Researcher: The target is a WGR domain-containing protein from Acidiphilium: MKQSPAMDGVILELRARAPELNRFRSWRIEIDRDLFGLLNARITYGRIGTTGRTLRWDFENDAEAARFLRVKLRRRASGTMRRGAAYRVVEASPVVAPFVGMFMPIDG

The starting antibody Fv, numbered sequentially along each chain, is: VH: EVTLKESGPALVKPTQTLTLTCTFSGFSLSTEGVEVGWIRQPPGKALEWLANIDWKDDKYYNPSLKNRLTISKDTSKNQVVLTMTNMDPVDTATYYCARWTESGDDVWGQGTMVTVSS VL: DIQMTQSPSSLSASVGDRVTITCLASEDLDEGLAWYQQKPGKAPKLLIYAVDVLQSGVPSRFSGSGSGTDYTLTISSLQPEDFATYYCQQFLNHPWTFGGGTKVEIK

Predicted complex (target, then binder):
């Protein structure tokens, strides 16, 4: 039986910049396990350089959290051509590294 | 049960300062991710966000009104206060306070109508 | 500031109809969008946040969709209690901004 990857300690920040299109998007996710054993995924949506709004989802296990993250990342990856600028990785903790292969680092 | 109630004057003369108080129960302003803020709605028109204050005491203002607005909180009294200077008849509206959380949950007060006229 | 343009501004529909309301943003919201319902004399009530997440207690006939700048609220089978004005709202950047509203009236 395959085990799901451990999701405690995910930190990922993506940014998309296209000044000619007034596109300055920041997307950040942090996943941590709380004292009750739930995984808390916090996503902060915003424009680069401002405070955005943070929303939280809770998951009982790593498999659910991993599935959630893959859906969010696929959406950000698939929108690149439509929106004129790709999301690029600004920060990624080691835990999230297997998930982000479709994204390029910022300045790369 | 979470509730919020707006209080303040129903009638304000032009140039006067409006002070509105939001008194709430069922939650704490010190809870992580909580924000309380103010929205207004002129009669027959769209909603307009005015200001928020969050659990860290960070304050956010509508830039079109920024020099006229001040928001503050008193966590021990479960209150948030909005002050708006130099009132004008175009500021006539229903004023709402509301609370948002990281769970996407919000609760609004019933609103208070403020009329600005001579 | 992010401008939010709703269409239509009003519509007439019968009980049981499928109703679609659209919201266009002046820039990419990246899922930072919510929908509110407001009945006359009442405060707005949150229906949907983060594009497609239903608020607790909201009937499943309400759904949201969209991405980028284009977003849609759908009521799959309109009920008598659904006649109201609907607003979209972006929460990506301050100032938070609302659409102009869509009034749904009984035909």
């Amino acid at each position: 039986m395959k085990q799901s990857p451990a999701m405690d300690g995910v930190i990922l920040e993506l940014r998309a910049r296209a000044p000619e299109l007034n596109r300055f998007r920041s997307w950040r996710i942090e996943i941590d396990r709380d004292l009750f054993g739930l995984l808390n995924a916090r996503i902060t949506y915003g424009r680069i350089g401002t405070t955005g709004r943070t929303l939280r989802w809770d998951f009982e296990n790593d498999a659910e959290a991993a599935r959630f993250l893959r859906v969010k990342l696929r959406r950000r990856a698939s929108g690149t051509m439509r929106r004129g600028a790709a999301y690029r990785v600004v920060e990624a903790s080691p835990v999230v590294a297997p998930f982000v292969g479709m994204f390029m680092p910022i300045d790369g | 049960e979470v509730t919020l109630k707006e209080s303040g004057p129903a009638l304000v003369k032009p140039t006067q300062t409006l002070t509105l108080t939001c008194t709430f129960s069922g939650f704490s302003l010190s809870t992580e991710g909580v924000e309380v803020g103010w929205i207004r709605q002129p009669p027959g028109k769209a909603l307009e966000w005015l200001a928020n204050i969050d659990w860290k005491d960070d304050k956010y203002y509508n830039p079109s009104l920024k020099n006229r607005l001040t928001i503050s909180k008193d966590t021990s009294k479960n209150q948030v206060v909005l002050t708006m200077t130099n009132m004008d008849p175009v500021d006539t509206a229903t004023y709402y306070c509301a609370r948002w959380t990281e769970s996407g949950d919000d609760v609004w007060g019933q609103g208070t109508m403020v009329t600005v006229s001579s | 500031d992010i401008q939010m343009t709703q269409s239509p501004s009003s519509l007439s529909a019968s009980v049981g109809d499928r109703v679609t309301i659209t919201c266009l943003a002046s820039e990419d919201l990246d899922e930072g969008l919510a929908w509110y319902q407001q009945k006359p004399g009442k405060a707005p009530k949150l229906l949907i946040y983060a594009v497609d997440v239903l608020q607790s207690g909201v009937p499943s006939r309400f759904s949201g969709s969209g991405s980028g700048t284009d977003y849609t609220l759908t009521i799959s089978s309109l009920q008598p209690e659904d006649f109201a004005t609907y607003y979209c709202q972006q929460f990506l950047n301050h100032p938070w901004t609302f659409g102009g509203g869509t009034k749904v009236e009984i035909k």

How does it sit?

Modeller: Every structure and binding effect here is computed rather than measured. The Fv covers an arginine-rich face of strands and helix. Light Asp30 and Glu31 form salt bridges to the helix, while light Phe91 and Leu92 rest on the strands. Heavy Glu102 pairs its backbone with that of target Arg56.

Researcher: If heavy Ser103Arg is the only difference from this first reference, does binding stay the same?

Modeller: No, predicted binding increases. This CDR-H3 serine has no steady contact, whereas arginine reaches target Asp58. That salt bridge apparently outweighs the like charge of target Arg56 nearby. This mutant becomes the reference.

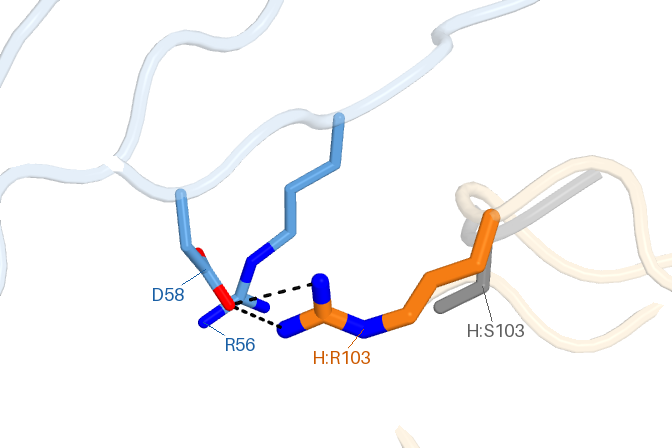
Heavy Ser103Arg beside target Arg56 and Asp58, with the old side chain gray, the new one orange and target residues blue. Each close-up shows one of several predicted models, with close polar atoms joined by dashes; the text goes by what most predictions agree on, which may be fewer bonds.

Researcher: Claim: heavy Glu102Val makes a better binder than the reference. Agree or disagree?

Modeller: Disagree; it is predicted to bind worse. Valine keeps the backbone hydrogen bond and lies against target Thr54, Leu55 and Arg56, but loses the salt bridge to target Arg42. Packing seems a poor substitute for charge here.

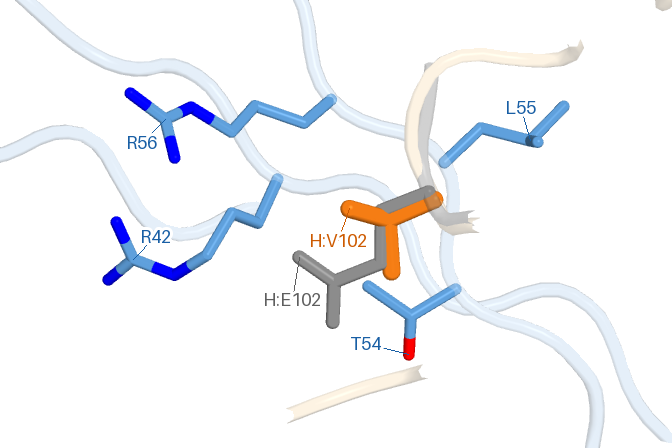
Heavy Glu102Val with target Arg42, Thr54, Leu55 and Arg56.

Researcher: Does light Val53Thr disrupt association with the target?

Modeller: No, modelled association is essentially unaffected. This CDR-L2 valine makes no lasting contact, and the similarly sized threonine only grazes target Trp57. The reference keeps valine.

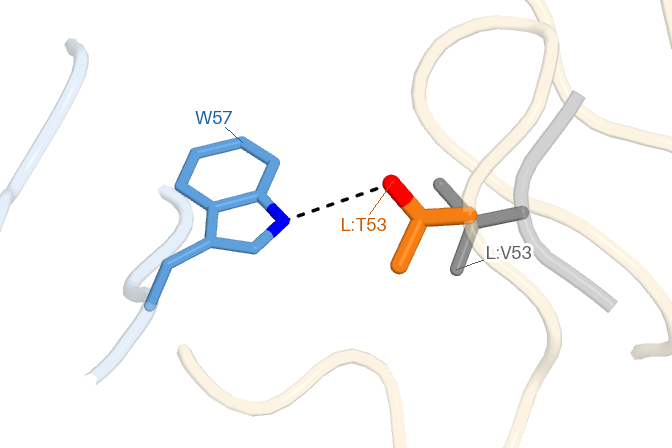
Light Val53Thr near target Trp57.

Researcher: True or false: light Asp30Ala binds less tightly than the reference.

Modeller: True, it is predicted to bind less tightly. Alanine preserves this CDR-L1 position's backbone hydrogen bond to target Arg76. The likely cost is the carboxylate, which forms a salt bridge with that arginine and a hydrogen bond with target Tyr87.

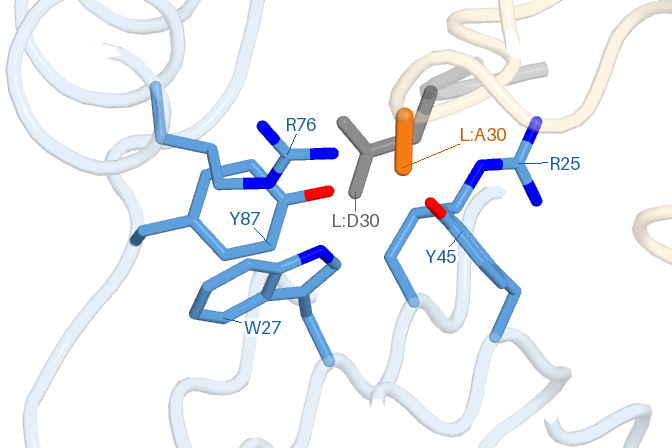
Light Asp30Ala with target Tyr45, Arg76 and Tyr87.

Researcher: With heavy Gly104Gln and light Phe91Asp together, does binding stay the same?

Modeller: No, predicted binding decreases. In CDR-L3, aspartate gains a salt bridge to target Arg53 and a hydrogen bond to target Tyr45, but gives up the ring's contact with target Leu55. Glutamine leans on that leucine, which glycine only brushes. Burying a charge in place of a ring may be costly, though neither replacement is isolated.

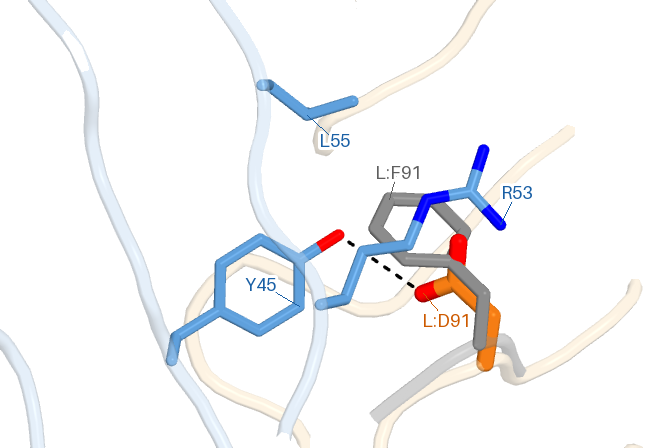
Light Phe91Asp among target Tyr45, Arg53 and Leu55.

Researcher: Claim: heavy Arg103Thr with light Asp30Glu beats the reference. Agree?

Modeller: Disagree; predicted binding is far worse. No reliable pose emerges, so the new contacts are unknown. Threonine cannot keep the salt bridge to target Asp58, and the longer glutamate may fit poorly between target Arg76 and Tyr87.

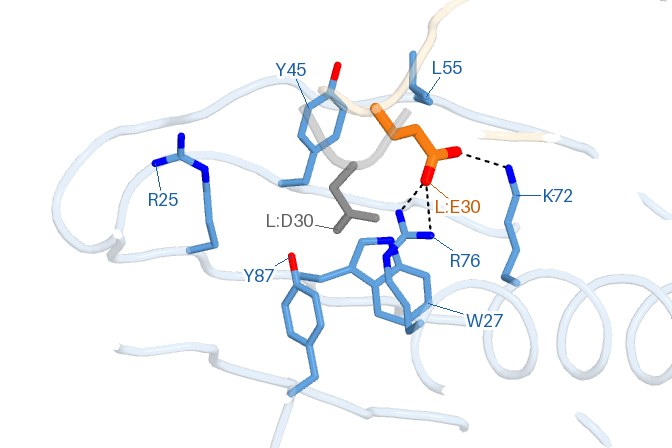
Light Asp30Glu with target Tyr45, Arg76 and Tyr87.

Researcher: Do light Asp30Lys and Leu92Arg disrupt association?

Modeller: Yes, severely in the prediction, leaving no trustworthy pose. In the reference, the aspartate pairs with target Arg76, and the leucine covers target Arg25, Tyr45 and Gly46. Both replacements bring positive charge toward arginines, so repulsion is plausible.

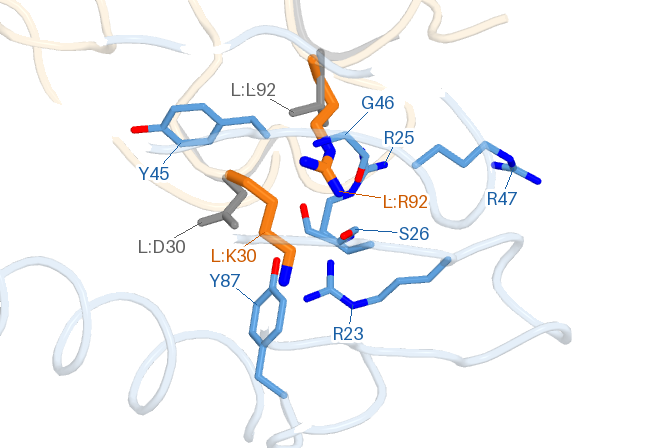
Light Asp30Lys and Leu92Arg laid onto the reference pose, near target Arg25, Tyr45, Arg47 and Tyr87.

Researcher: True or false: heavy Asp106Ala with light Leu92Tyr binds less tightly.

Modeller: True, it is expected to bind far less tightly, and its placement is uncertain. Alanine removes a CDR-H3 salt bridge to target Arg53, while tyrosine needs more room than leucine beside target Tyr45. This pair alone cannot separate their effects.

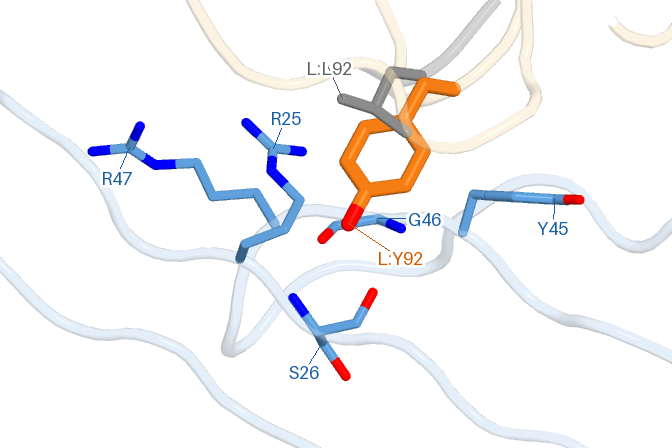
Light Leu92Tyr laid onto the reference pose, beside target Arg25, Tyr45 and Gly46.

Researcher: If light Val53Thr and Leu92Tyr are the only differences, is binding unchanged?

Modeller: No, predicted binding increases greatly, and this mutant becomes the reference. Threonine now hydrogen-bonds to target Trp57. Tyrosine touches target Arg25, Tyr45 and Gly46 as leucine does, perhaps covering them better with its flat ring. Heavy Glu102 also switches its salt bridge from target Arg42 to Arg56. Since threonine alone is neutral, the gain probably comes from tyrosine or the combination.

That casts suspicion on heavy Asp106Ala in the previous mutant. However, the heavy Asp106 salt bridge disappears here too, so that contact alone cannot explain the difference.

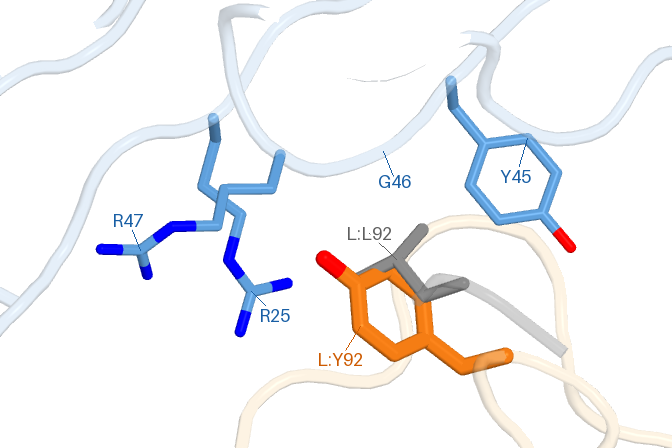
Light Leu92Tyr with target Arg25, Tyr45, Gly46 and Arg47.

Researcher: Claim: heavy Glu102Tyr with light Ala50Ile improves on this reference. Agree?

Modeller: Disagree; computed binding is far worse, with no dependable pose. Tyrosine forfeits the salt bridge to target Arg56, and isoleucine may crowd target Trp57, where alanine fits. Either could be responsible.

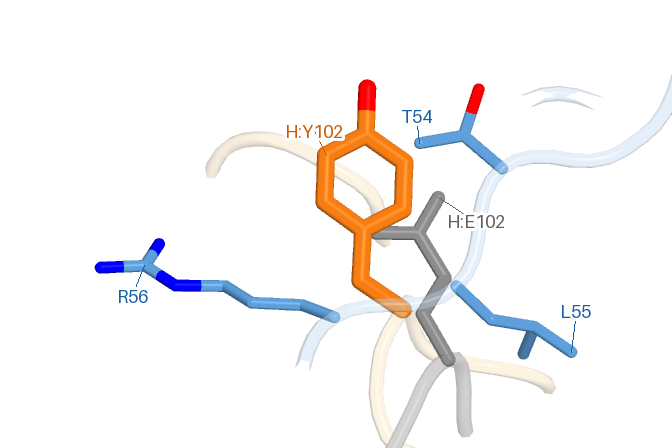
Heavy Glu102Tyr beside target Thr54, Leu55 and Arg56.

Researcher: Do light Glu31Arg and Asp52Glu disrupt association?

Modeller: Yes, predicted association is badly disrupted, and the pose is unresolved. Both original acids pair with target Lys72 and Arg75, and light Glu31 also reaches target Arg76. Arginine probably repels this cluster, although lengthening the other acid may contribute.

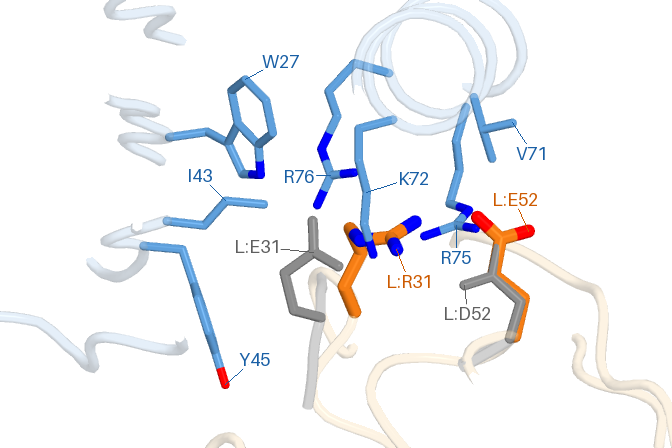
Light Glu31Arg and Asp52Glu laid onto the reference pose, facing target Lys72, Arg75 and Arg76.

Researcher: True or false: light Phe91Tyr binds less tightly than the reference.

Modeller: True, far less tightly by prediction. Both rings sit against target Arg53 and Leu55, so the contacts do not explain the drop. The added hydroxyl may lack room or a partner.

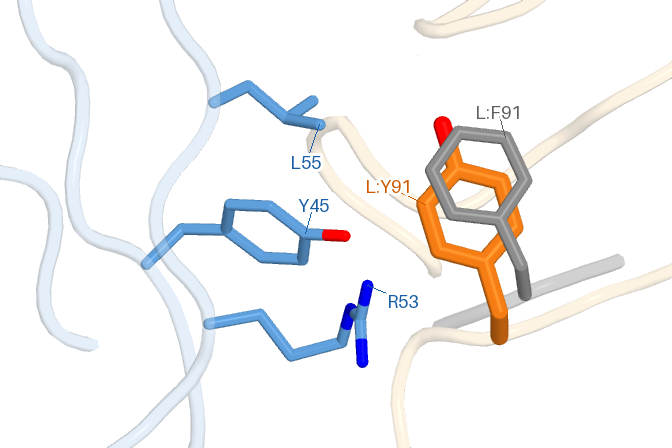
Light Phe91Tyr among target Tyr45, Arg53 and Leu55.

Researcher: Does binding stay the same with heavy Glu102Arg and light Tyr92Trp?

Modeller: No, modelled binding decreases, and the pose shifts. Tryptophan keeps tyrosine's partners, adding target Trp27 and a backbone hydrogen bond with target Arg47. Arginine, however, loses glutamate's salt bridge and backbone bond to target Arg56, and heavy Arg103 parts from target Asp58. The CDR-H3 losses may outweigh the gains, but the two replacements cannot be judged separately.

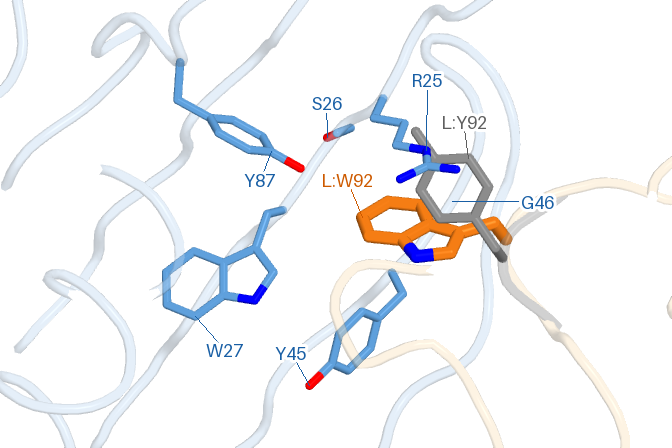
Light Tyr92Trp with the reference laid onto the new pose, near target Arg25, Trp27, Tyr45 and Gly46.

Researcher: Claim: light Asp52Tyr is a better binder. Agree or disagree?

Modeller: Disagree; it is predicted to bind far worse. Tyrosine lies along target Arg75 and hydrogen-bonds to it, but the salt bridges to target Lys72 and Arg75 vanish. Light Glu31 also loses contact with target Trp27, Ile43 and Tyr45. A compact acid seems to suit this helix better.

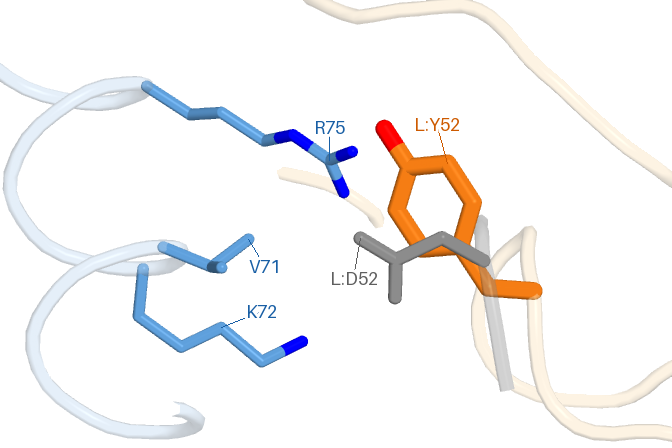
Light Asp52Tyr beside target Val71, Lys72 and Arg75.

Researcher: Do light Gly32Trp and Trp96Tyr disrupt association?

Modeller: Yes, computed association is much weaker, with no credible pose. In the reference, light Gly32 just reaches target Tyr45, and light Trp96 skims target Arg53. A bulky ring in glycine's place could clash or distort CDR-L1, though the other replacement may matter too.

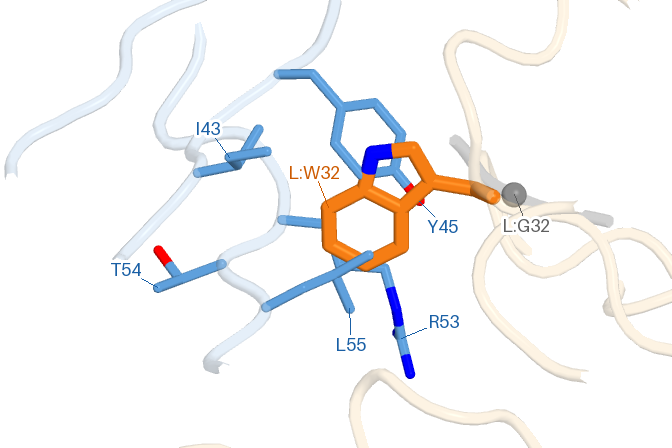
Light Gly32Trp laid onto the reference pose, near target Ile43, Tyr45, Arg53 and Leu55.

Researcher: True or false: light Ala50Glu binds less tightly.

Modeller: True, predicted binding is far weaker. Glutamate keeps alanine's contact with target Trp57, touches target Leu55 and pairs with target Lys72. Yet the pose shifts, and light Glu31 loses target Trp27 and Ile43. The larger side chain probably unsettles its neighbours despite its complementary charge.

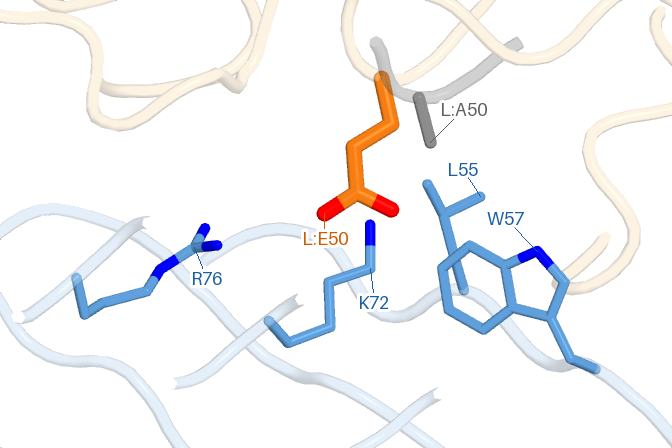
Light Ala50Glu with target Leu55, Trp57, Lys72 and Arg76.

Researcher: Which design ranks best overall?

Modeller: The one carrying heavy Ser103Arg, light Val53Thr and light Leu92Tyr. It has a confidently modelled interface and is predicted to bind far better than the start: VH: EVTLKESGPALVKPTQTLTLTCTFSGFSLSTEGVEVGWIRQPPGKALEWLANIDWKDDKYYNPSLKNRLTISKDTSKNQVVLTMTNMDPVDTATYYCARWTERGDDVWGQGTMVTVSS VL: DIQMTQSPSSLSASVGDRVTITCLASEDLDEGLAWYQQKPGKAPKLLIYAVDTLQSGVPSRFSGSGSGTDYTLTISSLQPEDFATYYCQQFYNHPWTFGGGTKVEIK

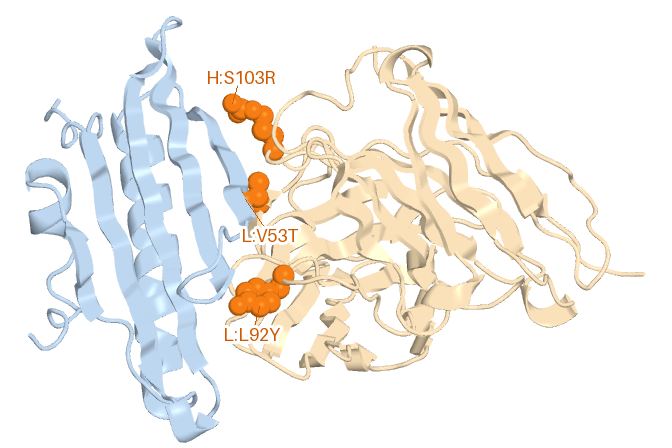
The final complex, with the target pale blue, the binder pale orange and side chains that differ from the start as orange spheres.

Researcher: What does this target want from a binder?

Modeller: The predictions favor well-placed acids: light Asp30, Glu31 and Asp52 against the target's Lys72, Arg75 and Arg76 cluster, and heavy Glu102 along target Arg56. Positive charge suits heavy position 103, where target Asp58 offers a partner.

On the strands, they favor light Phe91 over target Arg53 and Leu55, and light Tyr92 over target Arg25, Tyr45 and Gly46, accompanied by light Thr53 at target Trp57.

They disfavor removing those acids, making light position 91 more polar, or enlarging light Ala50. Paired replacements also suggest avoiding charge reversals and keeping light Gly32 and heavy Asp106. An extra salt bridge appears to help only when the surrounding fit survives.